The target is a cyanovirin-N domain-containing protein from Trichoderma: MKFSTTQLLATLGFASYVAADFHVLTGPCSIAPGWGGSLEDYAVACPSNYYNCNCMLNGDRAGHVISGQTPRYGIHNTGSNYFELSGMCGVGNMNFYLQGDGTWLFYIAGGDGTVQGQCWPGDNSIKDCNAFSAACSLSNILVCYSYICEP

The starting binder is a nanobody: QVQLQESGGGLVQAGGSLRLSCTTSGLPPYIRVLSWFRQAPGEEREFVGAIRRRGDGTDYADSVKGRFTISRDNAKNTFYLQMNSLKTEDTAVYYCAAATFLLELRESDFRYWGQGTQVTVSS

Here is the predicted structure of the unmutated complex.
């Protein structure tokens, strides 16, 4: 059942009970000098079973922000309450909505309105990824629980 | 839906010139790199060159530096490969491709691909 996550999410205090399905990461990417030498904001979602720089920089199996804005660690006044990710893990695009408790609920865009899962603030651990044209320092800002990326 | 479409391939004599076009549609804003690859019969696809989608930045394989130039026309969602001083070893199917970042210049680093256009350089 890809779309029923409510019972699993009720066990929030016992993270070892239910493994996270995917993560959202954000951070700056320093573009190499030969490529213009700029500092750019970047956001990406990666499945927990493909949590590596190939997903994060290559785009393989990744979800990418296509509208709205994710939360950002360490940046005041982000103000974000909505974002949309490109499809990942064989599903369509997903819409994320901030809740009053600081979590995010998400839905398949154009779907039947069923809550697909829920995200909590991440641990803000940093993943450094380097490519020929850029170096990125990405913080784990959301930990998301659902069945959309399970094997 | 992301689409990349090559055009402009054909037959040309050695020493001649040819310009390929890649028209893009639906490229998401996180895509930052547009690239050309080529594949000769029986060979793996090889990197030819790349251009940053927005702003400055190009890179070329050593075998084509000084002879090939990549440019773009963002108003037409099109980027080009200008090929000068063509050699018979430039004969290949040429592909355009798109990626988030330029990683290690391998085929697997690019998420979106065109269908290819044949370039044949006769002696």
């Amino acid at each position: 059942m890809k779309f029923s996550t409510t019972q699993l999410l009720a066990t929030l205090g016992f993270a070892s009970y239910v493994a996270a399905d995917f993560h959202v990461l954000t951070g700056p990417c320093s573009i190499a000098p030969g490529w213009g030498g700029s500092l750019e904001d970047y956001a990406v979602a990666c499945p927990s079973n493909y949590y590596n720089c190939n997903c994060m920089l290559n785009g393989d199996r990744a979800g990418h922000v296509i509208s709205g804005q994710t939360p950002r660690y360490g940046i005041h006044n982000t103000g974000s309450n909505y974002f949309e990710l490109s499809g990942m893990c064989g599903v369509g695009n997903m819409n994320f909505y901030l809740q009053g408790d600081g979590t995010w609920l998400f839905y398949i865009a154009g779907g039947d309105g069923t809550v697909q899962g829920q995200c909590w603030p991440g641990d803000n651990s940093i993943k450094d990824c380097n490519a020929f044209s850029a170096a990125c320092s990405l913080s784990n800002i959301l930990v998301c629980y659902s069945y959309i990326c399970e094997p | 839906q992301v689409q990349l479409q090559e055009s402009g391939g054909g037959l040309v004599q050695a020493g001649g010139s040819l310009r390929l076009s890649c028209t893009t549609s639906g490229l998401p804003p996180y895509i930052r790199v547009l690239s050309w690859f080529r594949q000769a019969p029986g060979e793996e696809r090889e990197f030819v060159g790349a251009i940053r989608r927005r702003g400055d930045g190009t890179d070329y394989a050593d075998s084509v530096k000084g002879r090939f130039t990549i440019s773009r026309d963002n108003a037409k969602n099109t980027f080009y490969l200008q090929m000068n001083s063509l050699k018979t070893e430039d004969t290949a199917v040429y592909y355009c491709a798109a990626a988030t970042f330029l990683l290690e210049l391998r085929e697997s680093d690019f998420r979106y691909w065109g269908q290819g256009t044949q370039v044949t350089v006769s002696s």

Both chains are numbered sequentially, without an antibody numbering scheme. The target site spans helical residues such as L57 and N58, strand residues such as E40 and Y42, and loop residues such as H64 and F132. Every structure and outcome here is computed, not observed. Mutations are always in the binder, and the incumbent is the best design so far, initially the starting nanobody, which has no reliable pose.

Problem: R52→A shortens a CDR2 residue with no assignable contacts. Is predicted binding better, worse or the same?

Solution: About the same. The pose stays uncertain, and the incumbent remains.

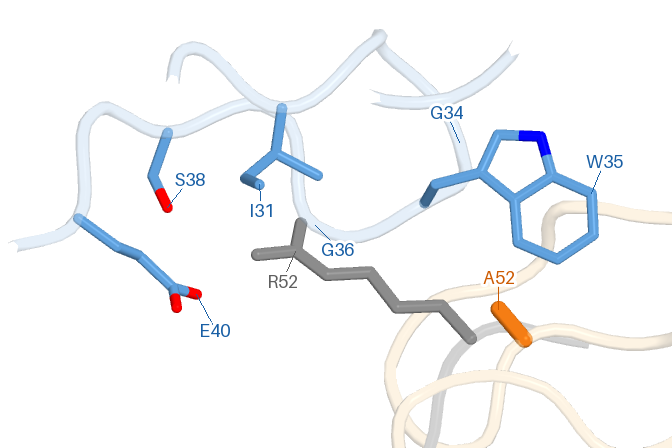
R52→A near target I31, W35 and E40, with the old side chain gray, the new one orange and target residues blue. Throughout, dashed lines are the polar contacts of just the one model drawn; the text counts only contacts that most of the models share.

Problem: True or false: I51→F, also in the unplaced CDR2, changes predicted binding very little.

Solution: False; it deteriorates. With no dependable pose, contacts cannot say why.

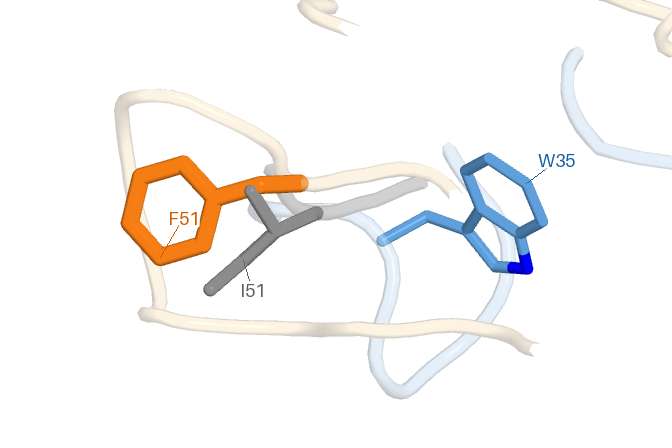
I51→F near target W35.

Problem: R52→A + F101→Y alters CDR2 and CDR3, neither with known partners. In what direction, if any, does predicted binding move?

Solution: Downward, still without a settled pose. Since R52→A alone is neutral, the tyrosine seems unhelpful in this background.

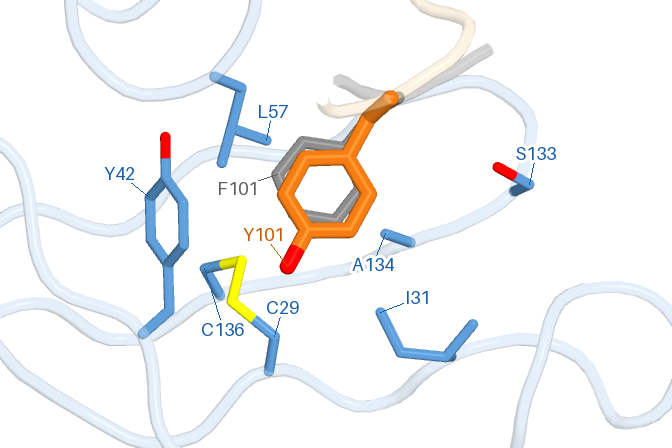
F101→Y near target C29, Y42 and L57.

Problem: Should we expect Y30→L + D59→N, at unplaced CDR1 and CDR2 positions, to leave binding intact or change it?

Solution: Change it, for the worse. No trustworthy pose emerges, and neither mutation can be singled out.

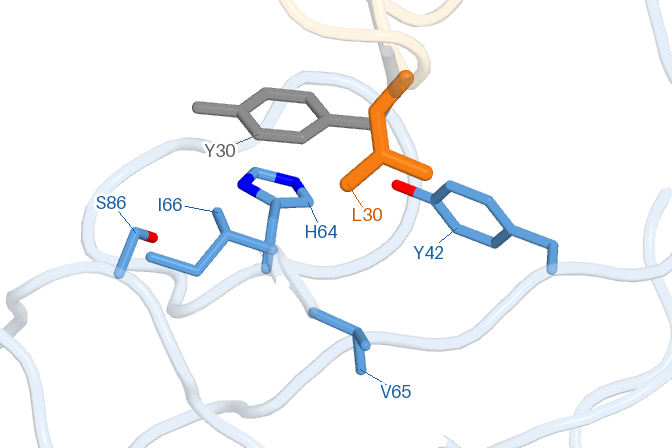
Y30→L near target H64 and I66.

Problem: R52→A + T100→V pairs the CDR2 alanine with a CDR3 valine, again without prior contacts. Is this mutant predicted to bind better, worse or the same?

Solution: Better, and it becomes the incumbent. A confident pose appears, with binder A52 against target W35 and binder V100 against target Y42 and H64. As R52→A alone does little, the valine probably matters: a methyl replacing threonine's hydroxyl should suit those rings.

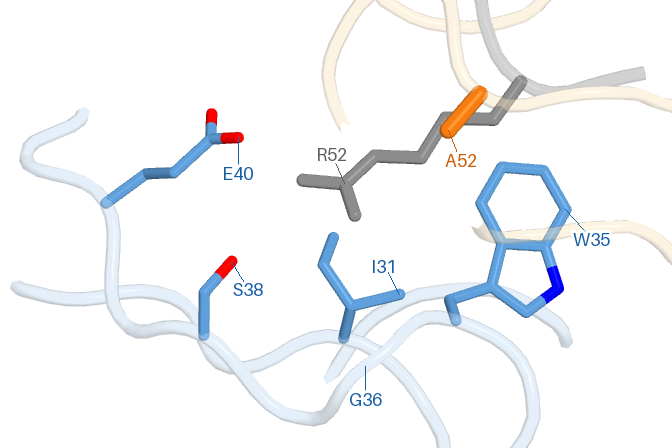
R52→A near target I31, W35 and E40.

Problem: In CDR3, R111 hydrogen-bonds to the backbone of target G59. True or false: R111→D changes predicted binding very little.

Solution: False; it deteriorates. The aspartate only grazes target N58. It cannot donate a hydrogen bond, and its charge may sit poorly near target D60.

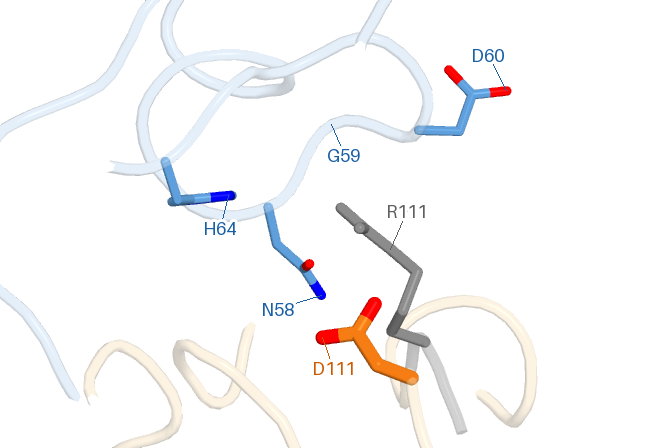
R111→D near target N58, G59 and D60.

Problem: V100→P + L102→D + L103→F rewrites CDR3. V100 touches target Y42 and H64, L102 target W35 and F132, and L103 target L57 and N58. Both leucines also make backbone hydrogen bonds to the target's F132 loop. Which way, if any, does predicted binding move?

Solution: Sharply downward, and the pose is lost. Charge beside aromatic rings, extra bulk or a constrained backbone could each be responsible.

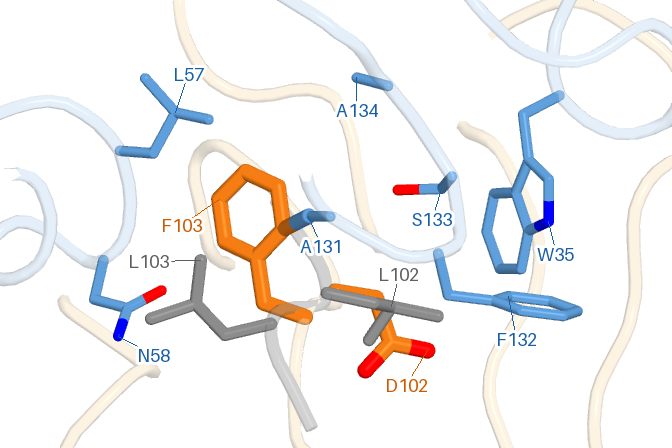
L103→F and L102→D near target W35, L57 and F132.

Problem: In CDR1, R32 forms a salt bridge with target E40 and a hydrogen bond to the target's D41 backbone, while V100 rests on target Y42 and H64. Should we expect R32→L + V100→R to preserve binding or change it?

Solution: Change it, much for the worse, leaving no reliable pose. Plausibly both hurt, as one removes a charge pair and the other crowds a charge into a nonpolar contact.

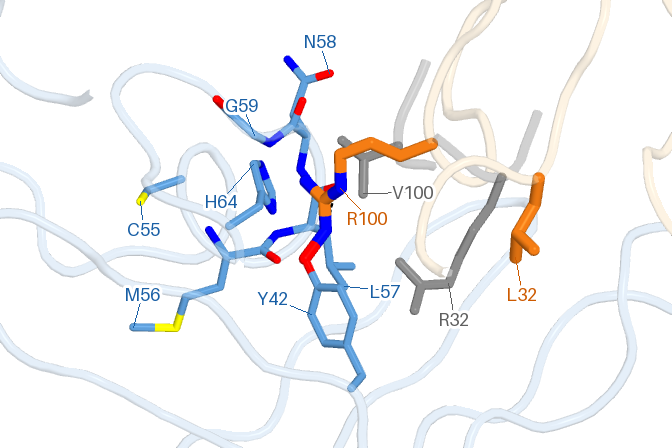
V100→R and R32→L near target Y42, L57 and H64.

Problem: R32→N + A99→G + V100→S shrinks those same two residues and CDR3's A99, which brushes target N58. Is predicted binding better, worse or the same?

Solution: Worse. Binder N32 and G99 hold no lasting contact, and S100 merely skims target L57. Binder D56 gains a backbone bond to target G34, but binder Y30 leaves target I66 and L102 loses backbone bonds to target F132 and S133. The smaller side chains together may loosen both loops.

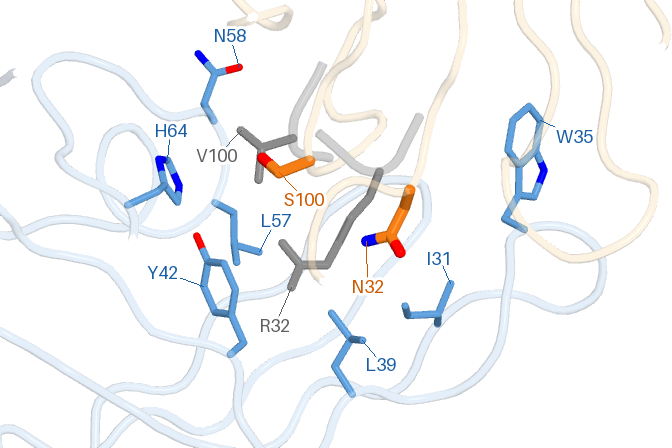
V100→S and R32→N near target Y42, L57 and H64.

Problem: True or false: R111→N, at the residue bonded to target G59, changes predicted binding very little.

Solution: True, and the incumbent stays. The asparagine hydrogen-bonds to target N58 instead, with small shifts elsewhere. Given the aspartate result, this position seems to accept a neutral or positive donor more readily than an acid.

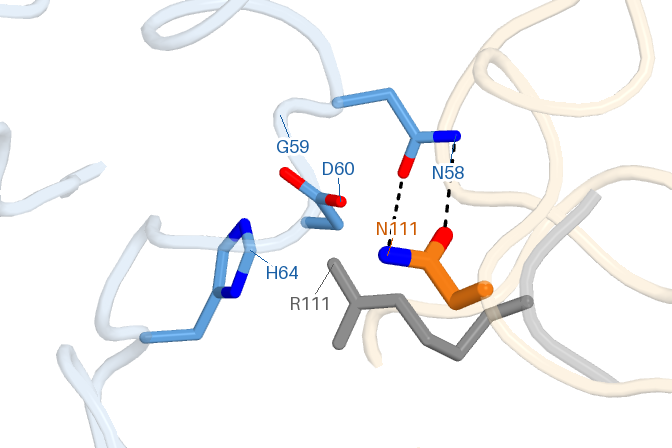
R111→N near target N58, G59 and D60.

Problem: R32→N + G57→Y replaces the partner of target E40 and a CDR2 glycine lightly touching target G34 and W35. In what direction, if any, does predicted binding move?

Solution: Steeply downward, with no credible pose. Every mutant lacking R32 has fared worse, which suggests its salt bridge matters, though each carries other mutations too.

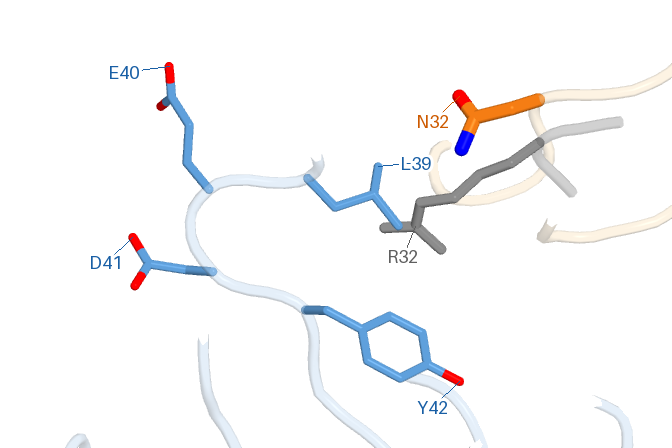
R32→N near target E40, D41 and Y42.

Problem: Binder F101 nestles among target C29, Y42, L57, A134 and C136. Should we expect F101→N to leave binding intact or change it?

Solution: Change it, greatly for the worse. This single mutation erases the confident pose, probably because a small polar amide cannot fill that largely hydrophobic pocket.

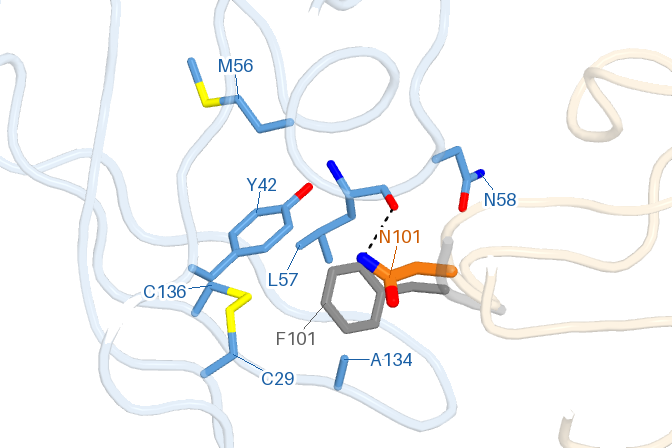
F101→N near target C29, Y42, L57 and C136.

Problem: G57→W + F101→Y + L105→R alters the glycine beside target G34 and W35, the pocket phenylalanine, and a CDR3 leucine with no stable contact. Is predicted binding better, worse or the same?

Solution: Better, giving a new incumbent. Binder W57 lies against target A32, P33 and S133, and R105 against target F132. Y101 occupies the pocket and hydrogen-bonds to target E40, while several contacts with target W35 disappear. The added packing and polar bond may share the credit. F101→Y appeared in a poorer mutant earlier, so background may matter.

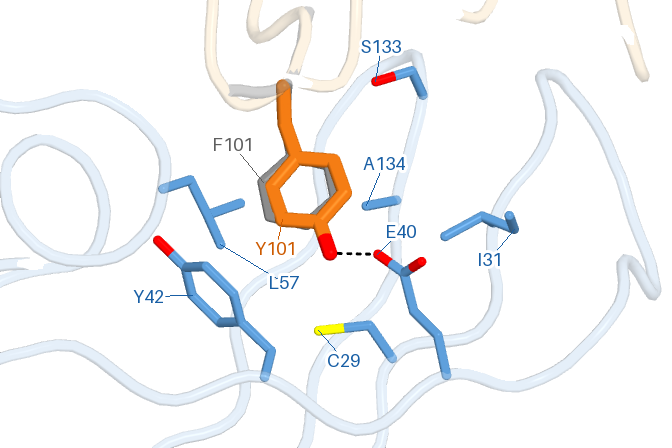
F101→Y near target E40, Y42 and L57.

Problem: Binder L102 now leans on target F132 and S133 and bonds to their backbone. True or false: L102→P changes predicted binding very little.

Solution: False; it improves greatly, and this mutant takes over. Proline keeps the packing and one hydrogen bond to target S133, although the backbone-to-backbone bonds go. Binder Y101 reaches target C136, framework F47 meets target F132, and R32 regains the target's D41 backbone. Proline's ring may hold CDR3 in a shape that fits.

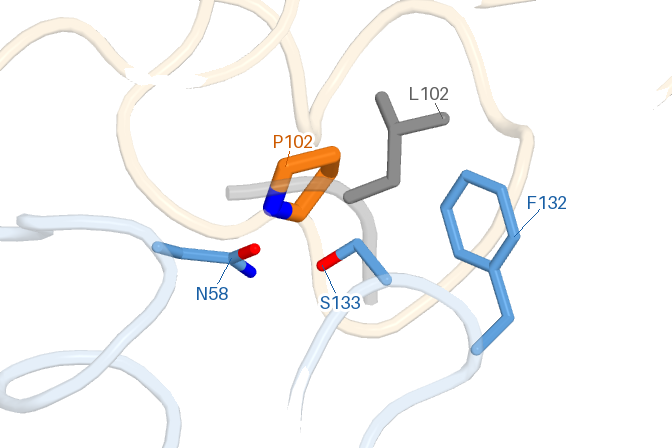
L102→P near target F132 and S133.

Problem: Binder Y101 fills its pocket and bonds to target E40 and the target's L57 backbone. Which way, if any, does Y101→H move predicted binding?

Solution: Downward. Histidine retains target Y42, L57 and A134 but loses C29, C136 and the E40 bond. The smaller, more polar ring probably underfills the pocket.

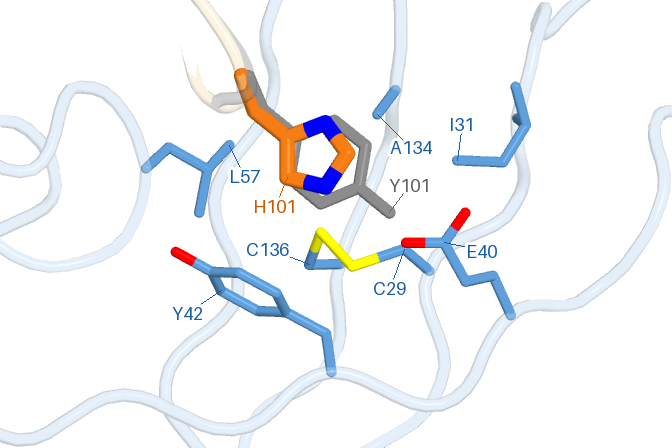
Y101→H near target C29, E40, Y42 and C136.

Problem: In CDR3, D109 touches and hydrogen-bonds to target N58. Should we expect D109→N to preserve binding or change it?

Solution: Roughly preserve it, so the incumbent stands. The contact survives without the hydrogen bond, and binder L103 loses a backbone bond to target F132. Why these losses cost so little is unclear.

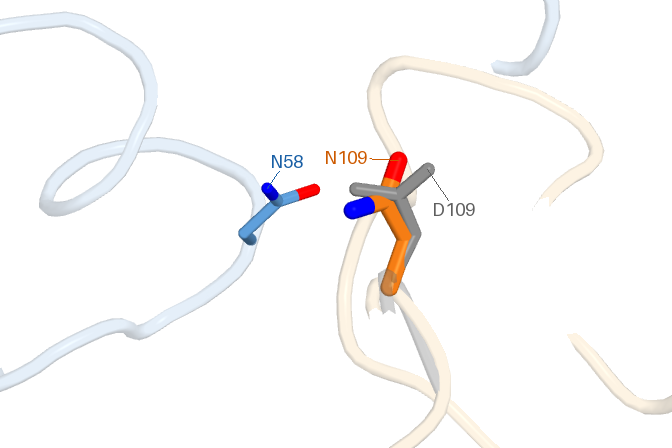
D109→N beside target N58.

Problem: In CDR1, Y30 rests on target H64 and I66. Is the Y30→F mutant predicted to bind better, worse or the same?

Solution: About the same, and tyrosine stays. Phenylalanine keeps both contacts, suggesting the hydroxyl is dispensable.

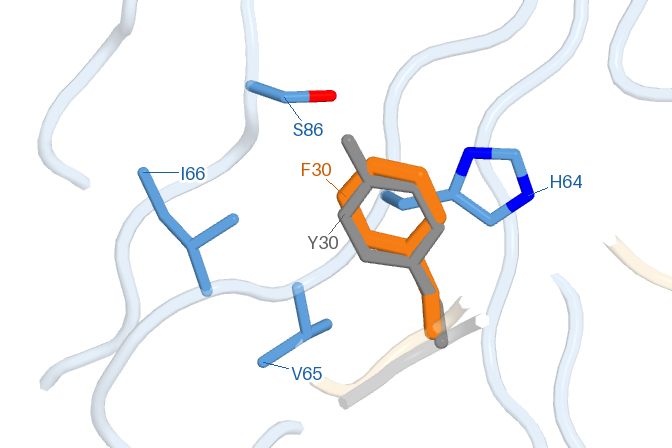
Y30→F near target H64 and I66.

The best design carries R52→A + G57→W + T100→V + F101→Y + L102→P + L105→R and is predicted to bind far better than the start, with a confident interface: QVQLQESGGGLVQAGGSLRLSCTTSGLPPYIRVLSWFRQAPGEEREFVGAIARRGDWTDYADSVKGRFTISRDNAKNTFYLQMNSLKTEDTAVYYCAAAVYPLERRESDFRYWGQGTQVTVSS

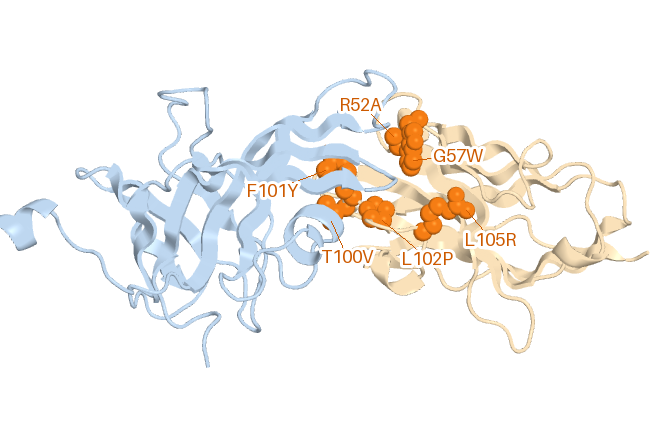
The final complex, with the target pale blue, the binder pale orange and side chains that differ from the start as orange spheres.

The predictions favor an interface built around CDR3. Binder position 101 wants a large aromatic in the pocket of target C29, Y42, L57, A134 and C136, with tyrosine also reaching E40. Around it, they favor valine at 100 against target Y42 and proline at 102 against target F132 and S133, with leucine retained at 103 along the target helix. Binder W57 and R105 help surround target F132, and A52 touches target I31, though their separate benefits are unproven.

In CDR1, the models favor keeping R32 opposite target E40 and accept either tyrosine or phenylalanine at 30. Binder positions 109 and 111 tolerate asparagine. The clearest things to avoid are a smaller polar residue at 101 and an acid at 111; combinations that remove R32 or replace V100 are also predicted to weaken binding.